The starting design is a 73-residue minibinder of three helices and one strand, set against a DsrE family protein from Nitrospira sp.

Target sequence: MHLNASDEKVQRGTLNNIKHLYQELGPQNLTVELVVHGAGLPLLTKRGTTFADELTDLKRTYGVNYTACSNTMKTMQVTREDLISEVGDTVPAMVRLMERQEQGWVYIKP

Starting binder: AMSDFWDDFLSNSGAPVLILVPPKNPKLREILTEFSRALREYRKSNGGDTDKFFMELMWAELFKAFKEALRES

Here is the predicted structure of the unmutated complex.
Amino acid sequence: MHLNASDEKVQRGTLNNIKHLYQELGPQNLTVELVVHGAGLPLLTKRGTTFADELTDLKRTYGVNYTACSNTMKTMQVTREDLISEVGDTVPAMVRLMERQEQGWVYIKP
Amino acid sequence: AMSDFWDDFLSNSGAPVLILVPPKNPKLREILTEFSRALREYRKSNGGDTDKFFMELMWAELFKAFKEALRES
């Protein structure tokens, strides 16, 4: 499954806004975890992503964390080796989102 | 509140999901929390969907609020 042009625009806007958040608040004051699930999973795959350089830069510059939904990976038959190396955890997305909100993280779905 | 989150998460499930740690600064945390709530309320009022023009406005207002808050500190 490949991203269409409108999905790519949303993803580019999201990555750009993550960068702007770090620029405005400072990397010491903010931690971003980008959780991807469902049809969005290709963003984090070697074959599917058109943003590999941007994802690398965000992680190296600001420490952005990337999490892929393990349930989506199973459904789409995506393995850890299919993901870009910058991805950290593979866990059920809803579980991670619930855990983070209990920890006081703010949930934002663009 | 949890049922609202569940419904919001399931809507448009293909989009990446952002998770931000609230800043220790209470003013910045309040701004982020209000932004998060406003997005969910907007999607709830629009059948779980989000207009791209509205999203651009919401992000612009967020950055404006941050700039004002940081100027006061």

The binder's strand, Val17 to Pro22, lies between target strands, making backbone hydrogen bonds with Thr31, Glu33 and Val35 on one side and Val106 and Ile108 on the other. Helix 1 covers the target's Met94, Leu97 and Tyr107, helix 2 follows the target from Val106 to Lys109, and helix 3 rests on the target helix bearing Asn17, Leu21 and Leu25. All structures and effects on binding here come from computation, not experiment. Each trial mutates the parent, meaning the best binder so far, and is judged against it.

The first trial combines Phe5→Tyr, Gly14→Arg and Leu32→Ser, and the predicted verdict on binding is much worse. The variant cannot be placed reliably on the target. In the parent, Phe5 lies against target Gln101 and Tyr107, loop residue Gly14 grazes target Ala39 and Gly40, and Leu32 covers target Val106. Serine may be too small and polar for that last job, but the three effects cannot be separated.

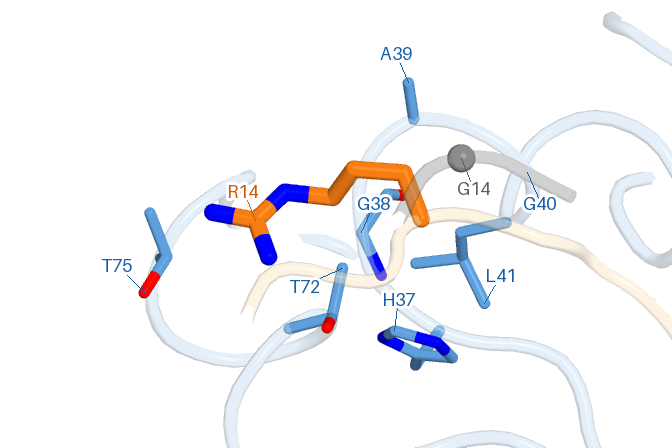
Gly14→Arg laid onto the parent's pose near target His37, Ala39 and Gly40, with the old residue gray, the new one orange and the target blue. In every panel, a dashed line is a polar contact in that particular model; the discussion ignores those that don't recur across predictions.

Together, Phe5→Lys, Asn12→Glu and Ser36→Met are predicted to weaken binding sharply. Again no dependable pose emerges. Lysine puts a charge where a ring met target Tyr107, and methionine cannot make Ser36's side-chain hydrogen bond to the backbone of that tyrosine. Either could be costly, whereas Asn12 has no steady contact to lose.

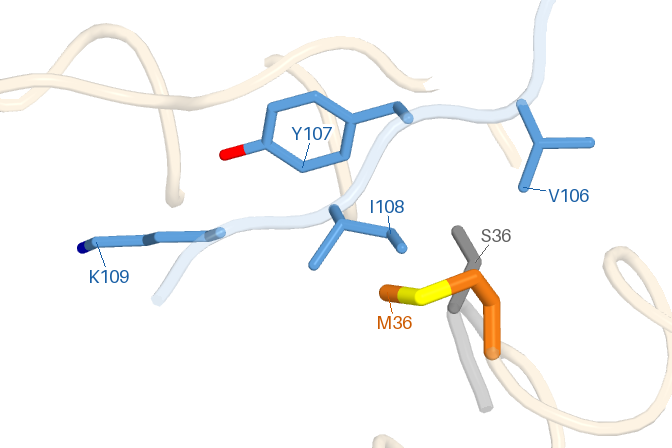
Ser36→Met with target Val106, Tyr107, Ile108 and Lys109.

The Met2→Leu variant is predicted to bind more avidly than the parent. Neither side chain, at the start of helix 1, holds a steady contact, so nothing local explains the gain. Elsewhere, binder Pro16, Val17 and Leu18 pick up target Thr14, Lys109 and Leu34 respectively, while binder Leu20 leaves target Leu21. Leu2 is carried forward.

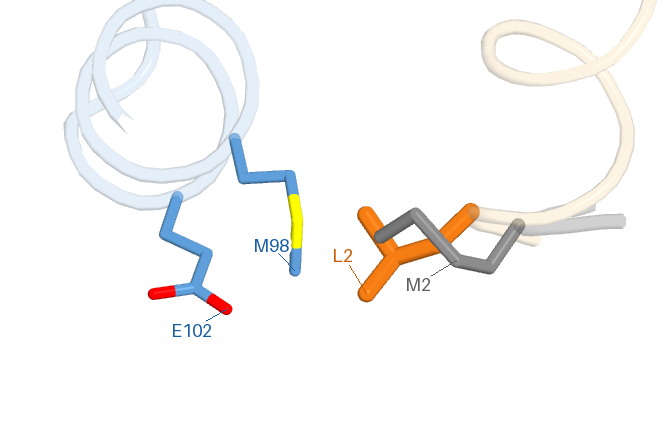
Met2→Leu with target Met98 and Glu102.

Versus the parent, the Phe5→Tyr variant is modelled as an equally good binder. The ring keeps target Gln101 and Tyr107 but loses Leu97, and the hydroxyl finds no hydrogen-bond partner on the target. This mutation alone is therefore unlikely to explain the first trial. The parent keeps Phe5.

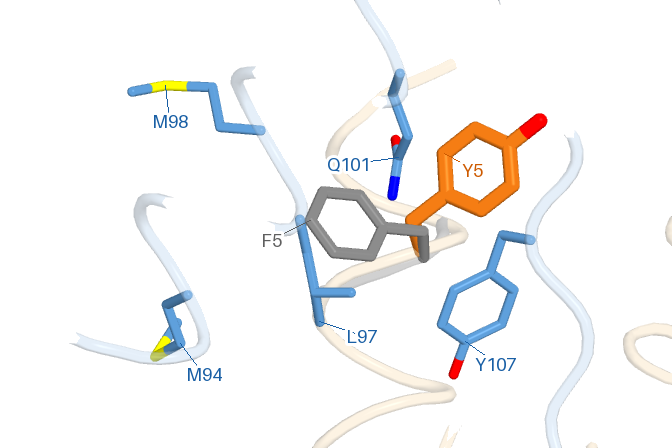
Phe5→Tyr with target Leu97, Gln101 and Tyr107.

Leu18→Val and Ile19→Asn in the strand, with Met55→Leu in helix 3, strongly disfavor binding in the prediction. The strand's backbone pairing survives, but side-chain coverage shrinks. Val18 loses side-chain contact with target Leu34 and Ile108, Asn19 gives up target Glu33, Val35, Arg96 and Leu97, and Leu55 drops the contact with target Pro110. A polar amide seems ill suited to the largely greasy site that Ile19 fills, though it is not tested alone.

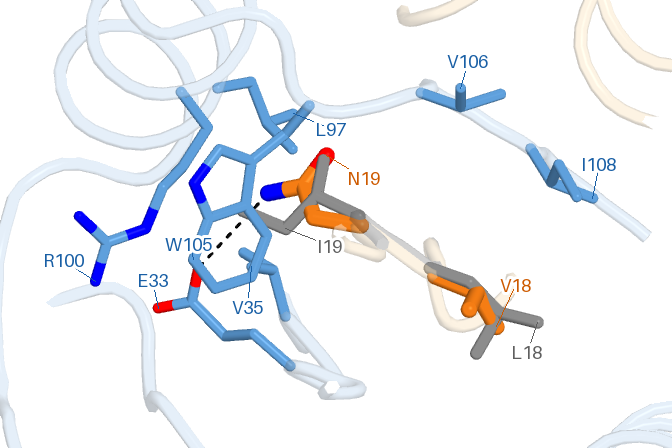
Ile19→Asn and Leu18→Val with target Glu33, Val35, Leu97, Trp105 and Ile108.

For Arg43→Tyr with Lys67→Asn, the computed verdict is much worse binding. In helix 2, Tyr43 retains the hydrogen bond to the backbone of target Lys109 and adds one to Pro110, yet binder Phe9 and Asn12 lose their backbone bonds to Lys109. In helix 3, the shorter Asn67 hardly reaches target Glu24, where lysine offered a complementary charge. The new bond apparently does not repay these losses.

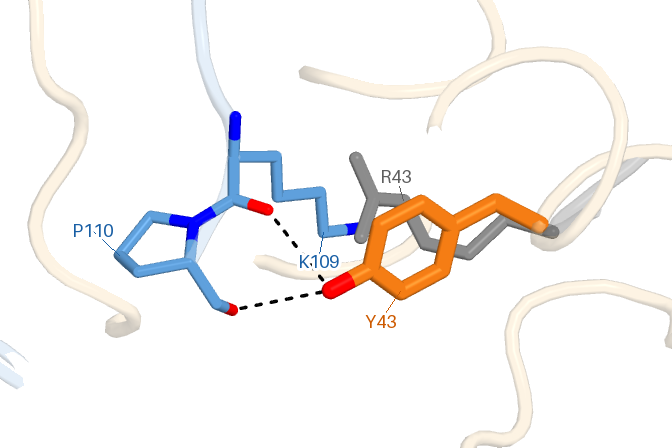
Arg43→Tyr with target Lys109 and Pro110.

Leu32→Asn is predicted to weaken binding severely. The model finds no convincing placement, and here a single mutation is responsible. Leu32 sits against target Val106 and Ile108, which offer an amide no side-chain hydrogen bonds. The inference is that this position needs a nonpolar residue, which would also fit the result with serine.

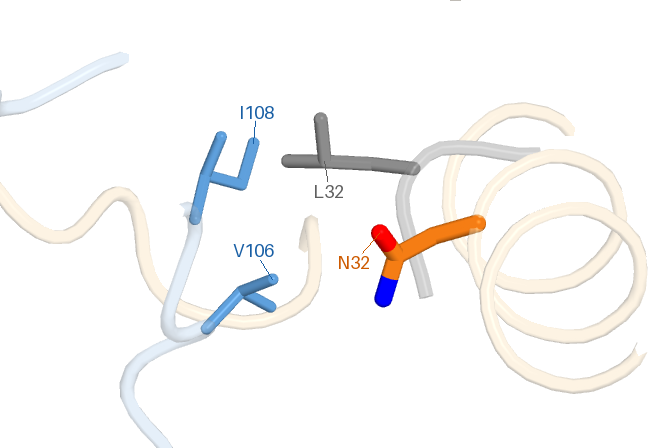
Leu32→Asn laid onto the parent's pose beside target Val106 and Ile108.

The variant with Pro23→Leu, Ser36→Phe and Glu56→Asp is expected to bind far less avidly than the parent. Its pose is unresolved. In the parent, Pro23 ends the strand against target Leu25, Glu56 has no steady contact, and Ser36 bonds to the target backbone at Tyr107. Both bulky replacements of Ser36 accompany large losses, suggesting a tight site, although neither is isolated.

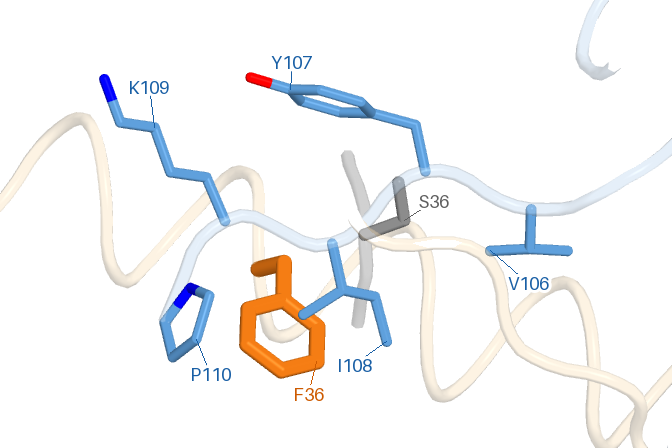
Ser36→Phe laid onto the parent's pose along target Val106 to Pro110.

Against the parent, the Leu10→Phe and Phe63→Arg variant is predicted to be a much weaker binder. Phe10 firms up a marginal contact with target Met94, and Arg63 forms a salt bridge with target Glu24. However, helix 3 loses the ring that covered target His20 and Leu21, and binder Phe9 and Asn12 lose backbone bonds to the target. An exposed ion pair may be a poor exchange for that coverage.

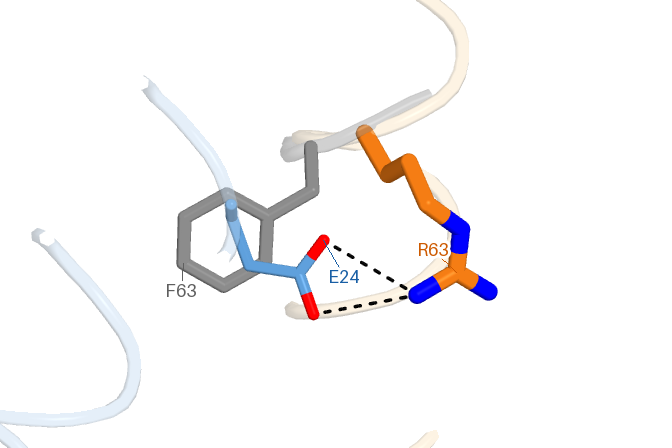
Phe63→Arg with target Glu24, the old binder laid onto the new pose.

Phe9→Tyr, Val17→Ala and Leu32→Tyr together weigh heavily against predicted binding. No trustworthy complex results. In the parent, Phe9 nestles among target His37, Met94 and Leu97, Val17 meets target Leu97, Tyr107 and Lys109, and Leu32 covers target Val106 and Ile108. Adding hydroxyls at greasy sites and trimming the valine are all plausible causes.

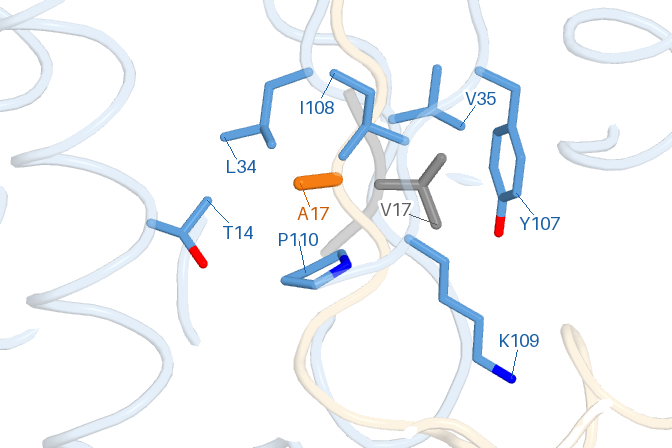
Val17→Ala with target Val35, Tyr107 and Lys109.

With Pro16→Asn and Leu32→Phe, the predicted verdict is worse binding. Phe32 keeps target Val106 and Ile108 and extends to Leu21 and Leu25. Asn16, just before the strand, gives up proline's contacts with target Thr14 and Leu34 and only brushes Val35 and His37, while binder Phe9 and Asn12 lose backbone bonds to the target. Losing the rigid proline looks the likelier cause.

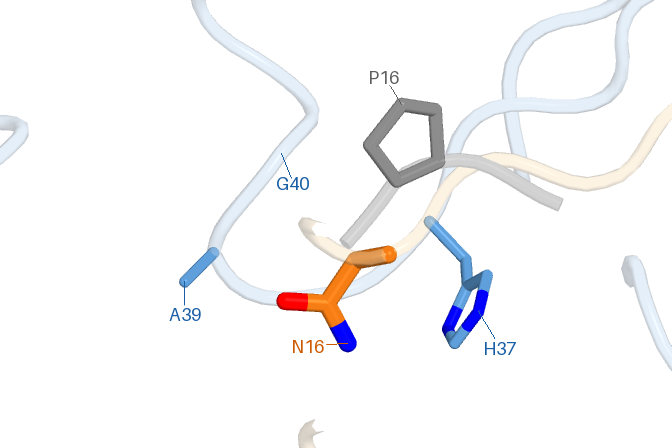
Pro16→Asn near target His37, Ala39 and Gly40, the old binder laid onto the new pose.

Phe9→Met with Trp59→Leu is expected to weaken binding greatly. Met9 still reaches target His37, Met94 and Leu97, but the backbone bonds to target Tyr107 and Lys109 disappear. In helix 3, Trp59 spans target Asn17, Leu21, Ile108 and Pro110, whereas leucine reaches only Asn17. A new salt bridge from binder Lys67 to target Glu24 does not appear to compensate for the missing rings.

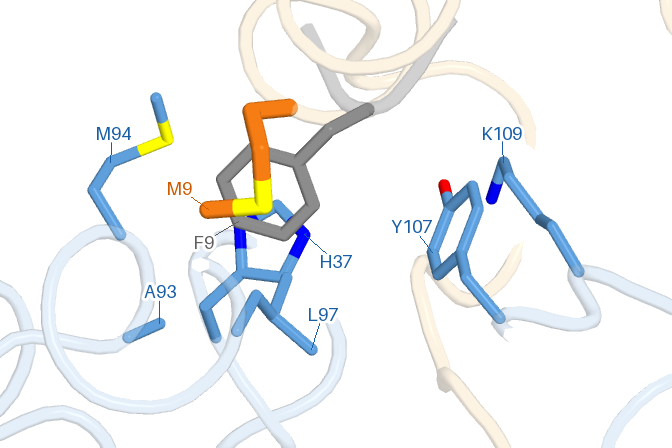
Phe9→Met with target His37, Met94, Leu97, Tyr107 and Lys109.

The variant carrying Ser11→Leu, Val17→Ser and Arg43→Val is predicted to bind far less avidly than the parent. It has no credible pose. Ser11 only skims target Lys109 in the parent, so the other mutations are more suspect: serine shrinks the strand's nonpolar contact with target Leu97 and Tyr107, and valine cannot supply Arg43's hydrogen bond to the target backbone.

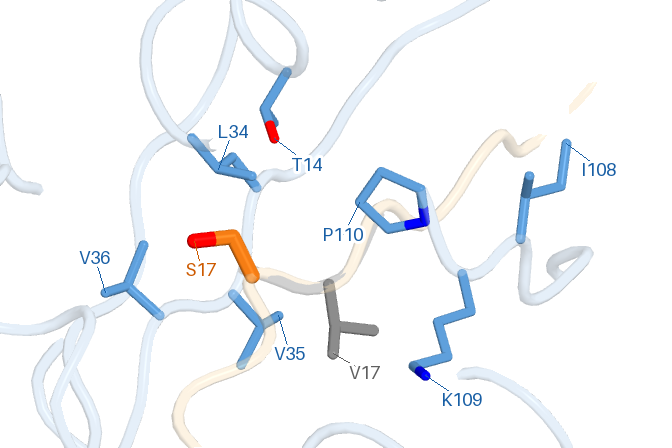
Val17→Ser with target Leu34, Val35, Ile108 and Lys109.

Versus the parent, the variant with Phe5→Met, Leu18→Val and Pro22→Arg is modelled as the stronger binder. The pose shifts, and the strand slips by one residue. Val18 takes over Val17's role, pairing with target Val35 and touching Leu97, Tyr107 and Lys109. Arg22 pairs with target Thr31 and lies against Trp105, while Met5 preserves Phe5's contacts.

Unlike proline, arginine has a backbone NH to donate, which may favor the new register. That could explain why Val18 fares differently here than in the fifth trial, where the register held, but no mutation is isolated. All three are carried forward.

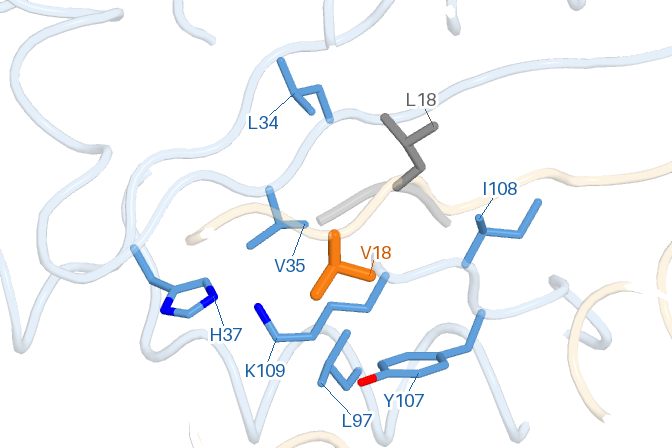
Leu18→Val with target Val35, Leu97, Tyr107 and Lys109.

Leu2→Tyr, Val18→Trp and Phe35→Ile together disfavor binding in the model. Tyr2 gains a hydrogen bond to target Glu102, and Trp18 adds one to target His37 and reaches Met94. But Ile35 in helix 2 loses Phe35's contact with target Ile108, and binder Trp6 and Phe9 come away from target Leu97. The large indole may compete with helix 1 for the same surface.

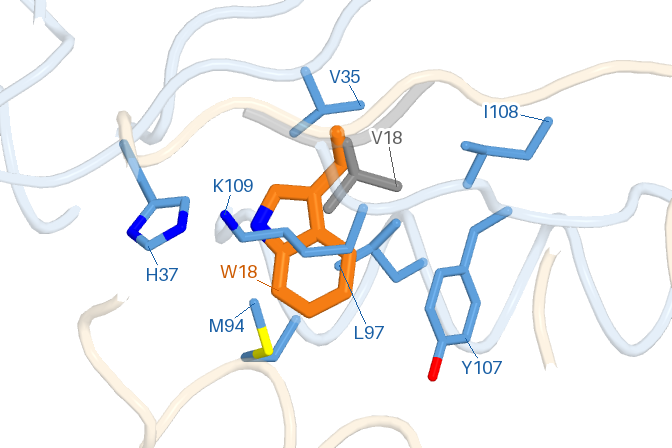
Val18→Trp with target Val35, His37, Met94, Leu97 and Tyr107.

For Gly14→Phe, the computed verdict is much worse binding. The glycine only grazes target Lys109 and Pro110, while the new ring settles against target His37, Met94, Leu97 and Tyr107. That patch is already occupied: binder Phe9 loses His37 and Leu97, and Trp6 also loses Leu97. The ring seems to displace established contacts, and the loop may also need glycine's flexibility.

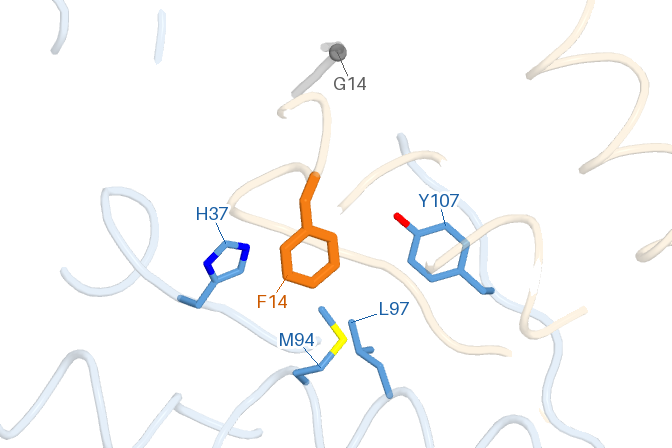
Gly14→Phe with target His37, Met94, Leu97 and Tyr107, the old binder laid onto the new pose.

Asn12→Ser leaves predicted binding essentially unchanged. This loop position swaps a faint contact with target His37 for contact with Lys109, while binder Ser13 and Ala15 lose backbone bonds to target Lys109 and Pro110 respectively. The changes may roughly cancel, and the parent keeps Asn12.

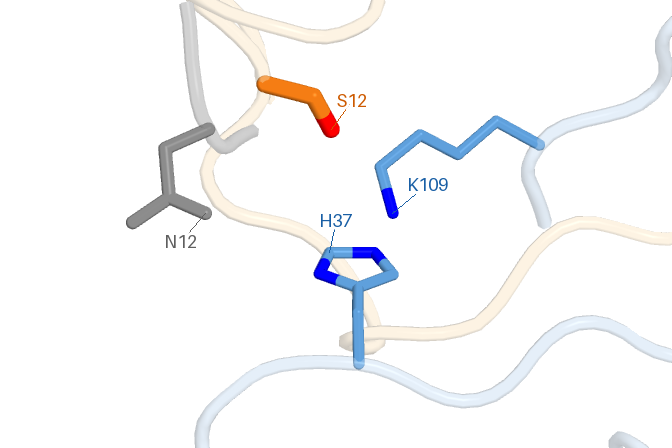
Asn12→Ser with target His37 and Lys109.

The Leu32→Phe and Phe66→Leu variant is expected to bind more avidly than the parent. Leu32 now touches only target Val106, and phenylalanine adds Leu21, Leu25 and Ile108. In helix 3, Leu66 maintains the contact with target Leu25. The smaller residue may make room for the new ring, but Phe32 also appeared in a variant predicted to be weaker, so the credit belongs to the pair. Both are carried forward.

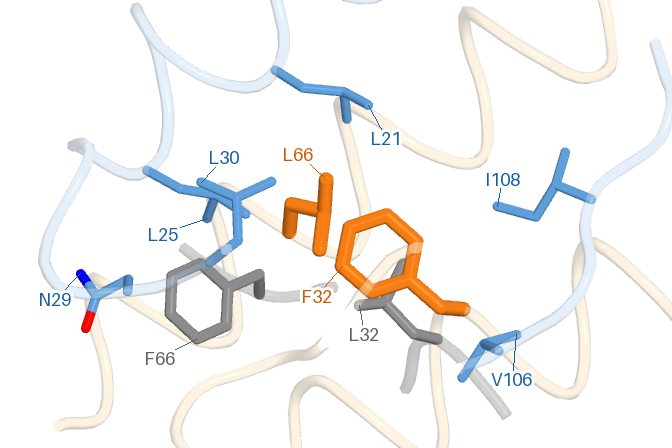
Leu32→Phe and Phe66→Leu with target Leu21, Leu25, Val106 and Ile108.

Compared with the parent, the Phe32→Met variant is predicted to be an equally good binder. Methionine retains only target Val106, while binder Trp59 picks up target Ile108 and binder Val21 picks up target Val32. The ring's wider reach thus seems dispensable, provided the side chain stays nonpolar. The parent keeps Phe32.

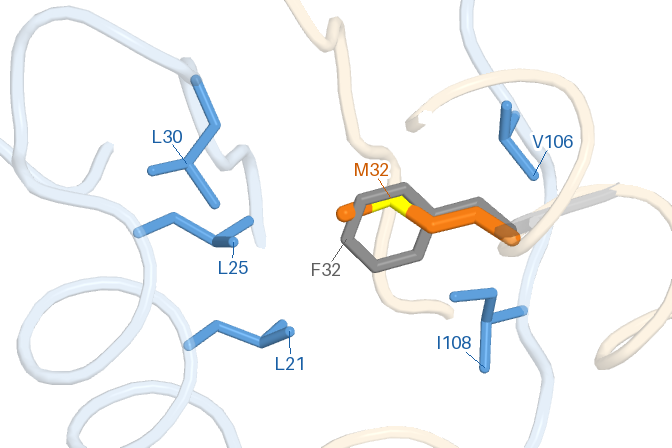
Phe32→Met with target Leu21, Leu25, Val106 and Ile108.

The best design carries Met2→Leu, Phe5→Met, Leu18→Val, Pro22→Arg, Leu32→Phe and Phe66→Leu. Its interface is modelled confidently, and it is predicted to bind far better than the starting design.

Final binder: ALSDMWDDFLSNSGAPVVILVRPKNPKLREIFTEFSRALREYRKSNGGDTDKFFMELMWAELFKALKEALRES

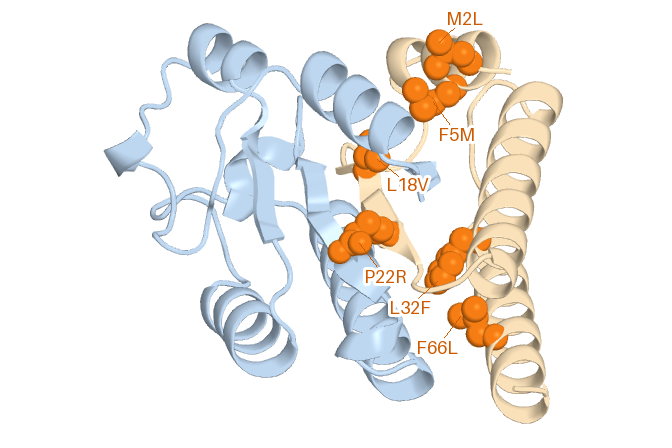
The whole final complex, with the target pale blue, the binder pale orange and the side chains that differ from the start as orange spheres.

The predictions favor a binder strand paired on both edges, with Val18, Leu20 and Arg22 bonded to target Val35, Glu33 and Thr31, and Ile19 and Val21 bonded to target Ile108 and Val106. From 18 to 21, its side chains are best kept aliphatic. Binder Trp6 and Phe9 cover target Met94 and Leu97, with methionine or an aromatic residue acceptable at position 5. Position 32 needs a nonpolar side chain against target Val106, such as phenylalanine or methionine alongside Leu66.

On less direct evidence, the predictions also favor keeping binder Pro16, the rings of Phe35, Trp59 and Phe63 over target Ile108 and Leu21, and the hydrogen bonds from Ser36 and Arg43 to the target backbone. They argue against polar residues at the greasy sites, bulk at binder position 14 and probably 18 and 36, and trading established nonpolar contacts for a new salt bridge or hydrogen bond.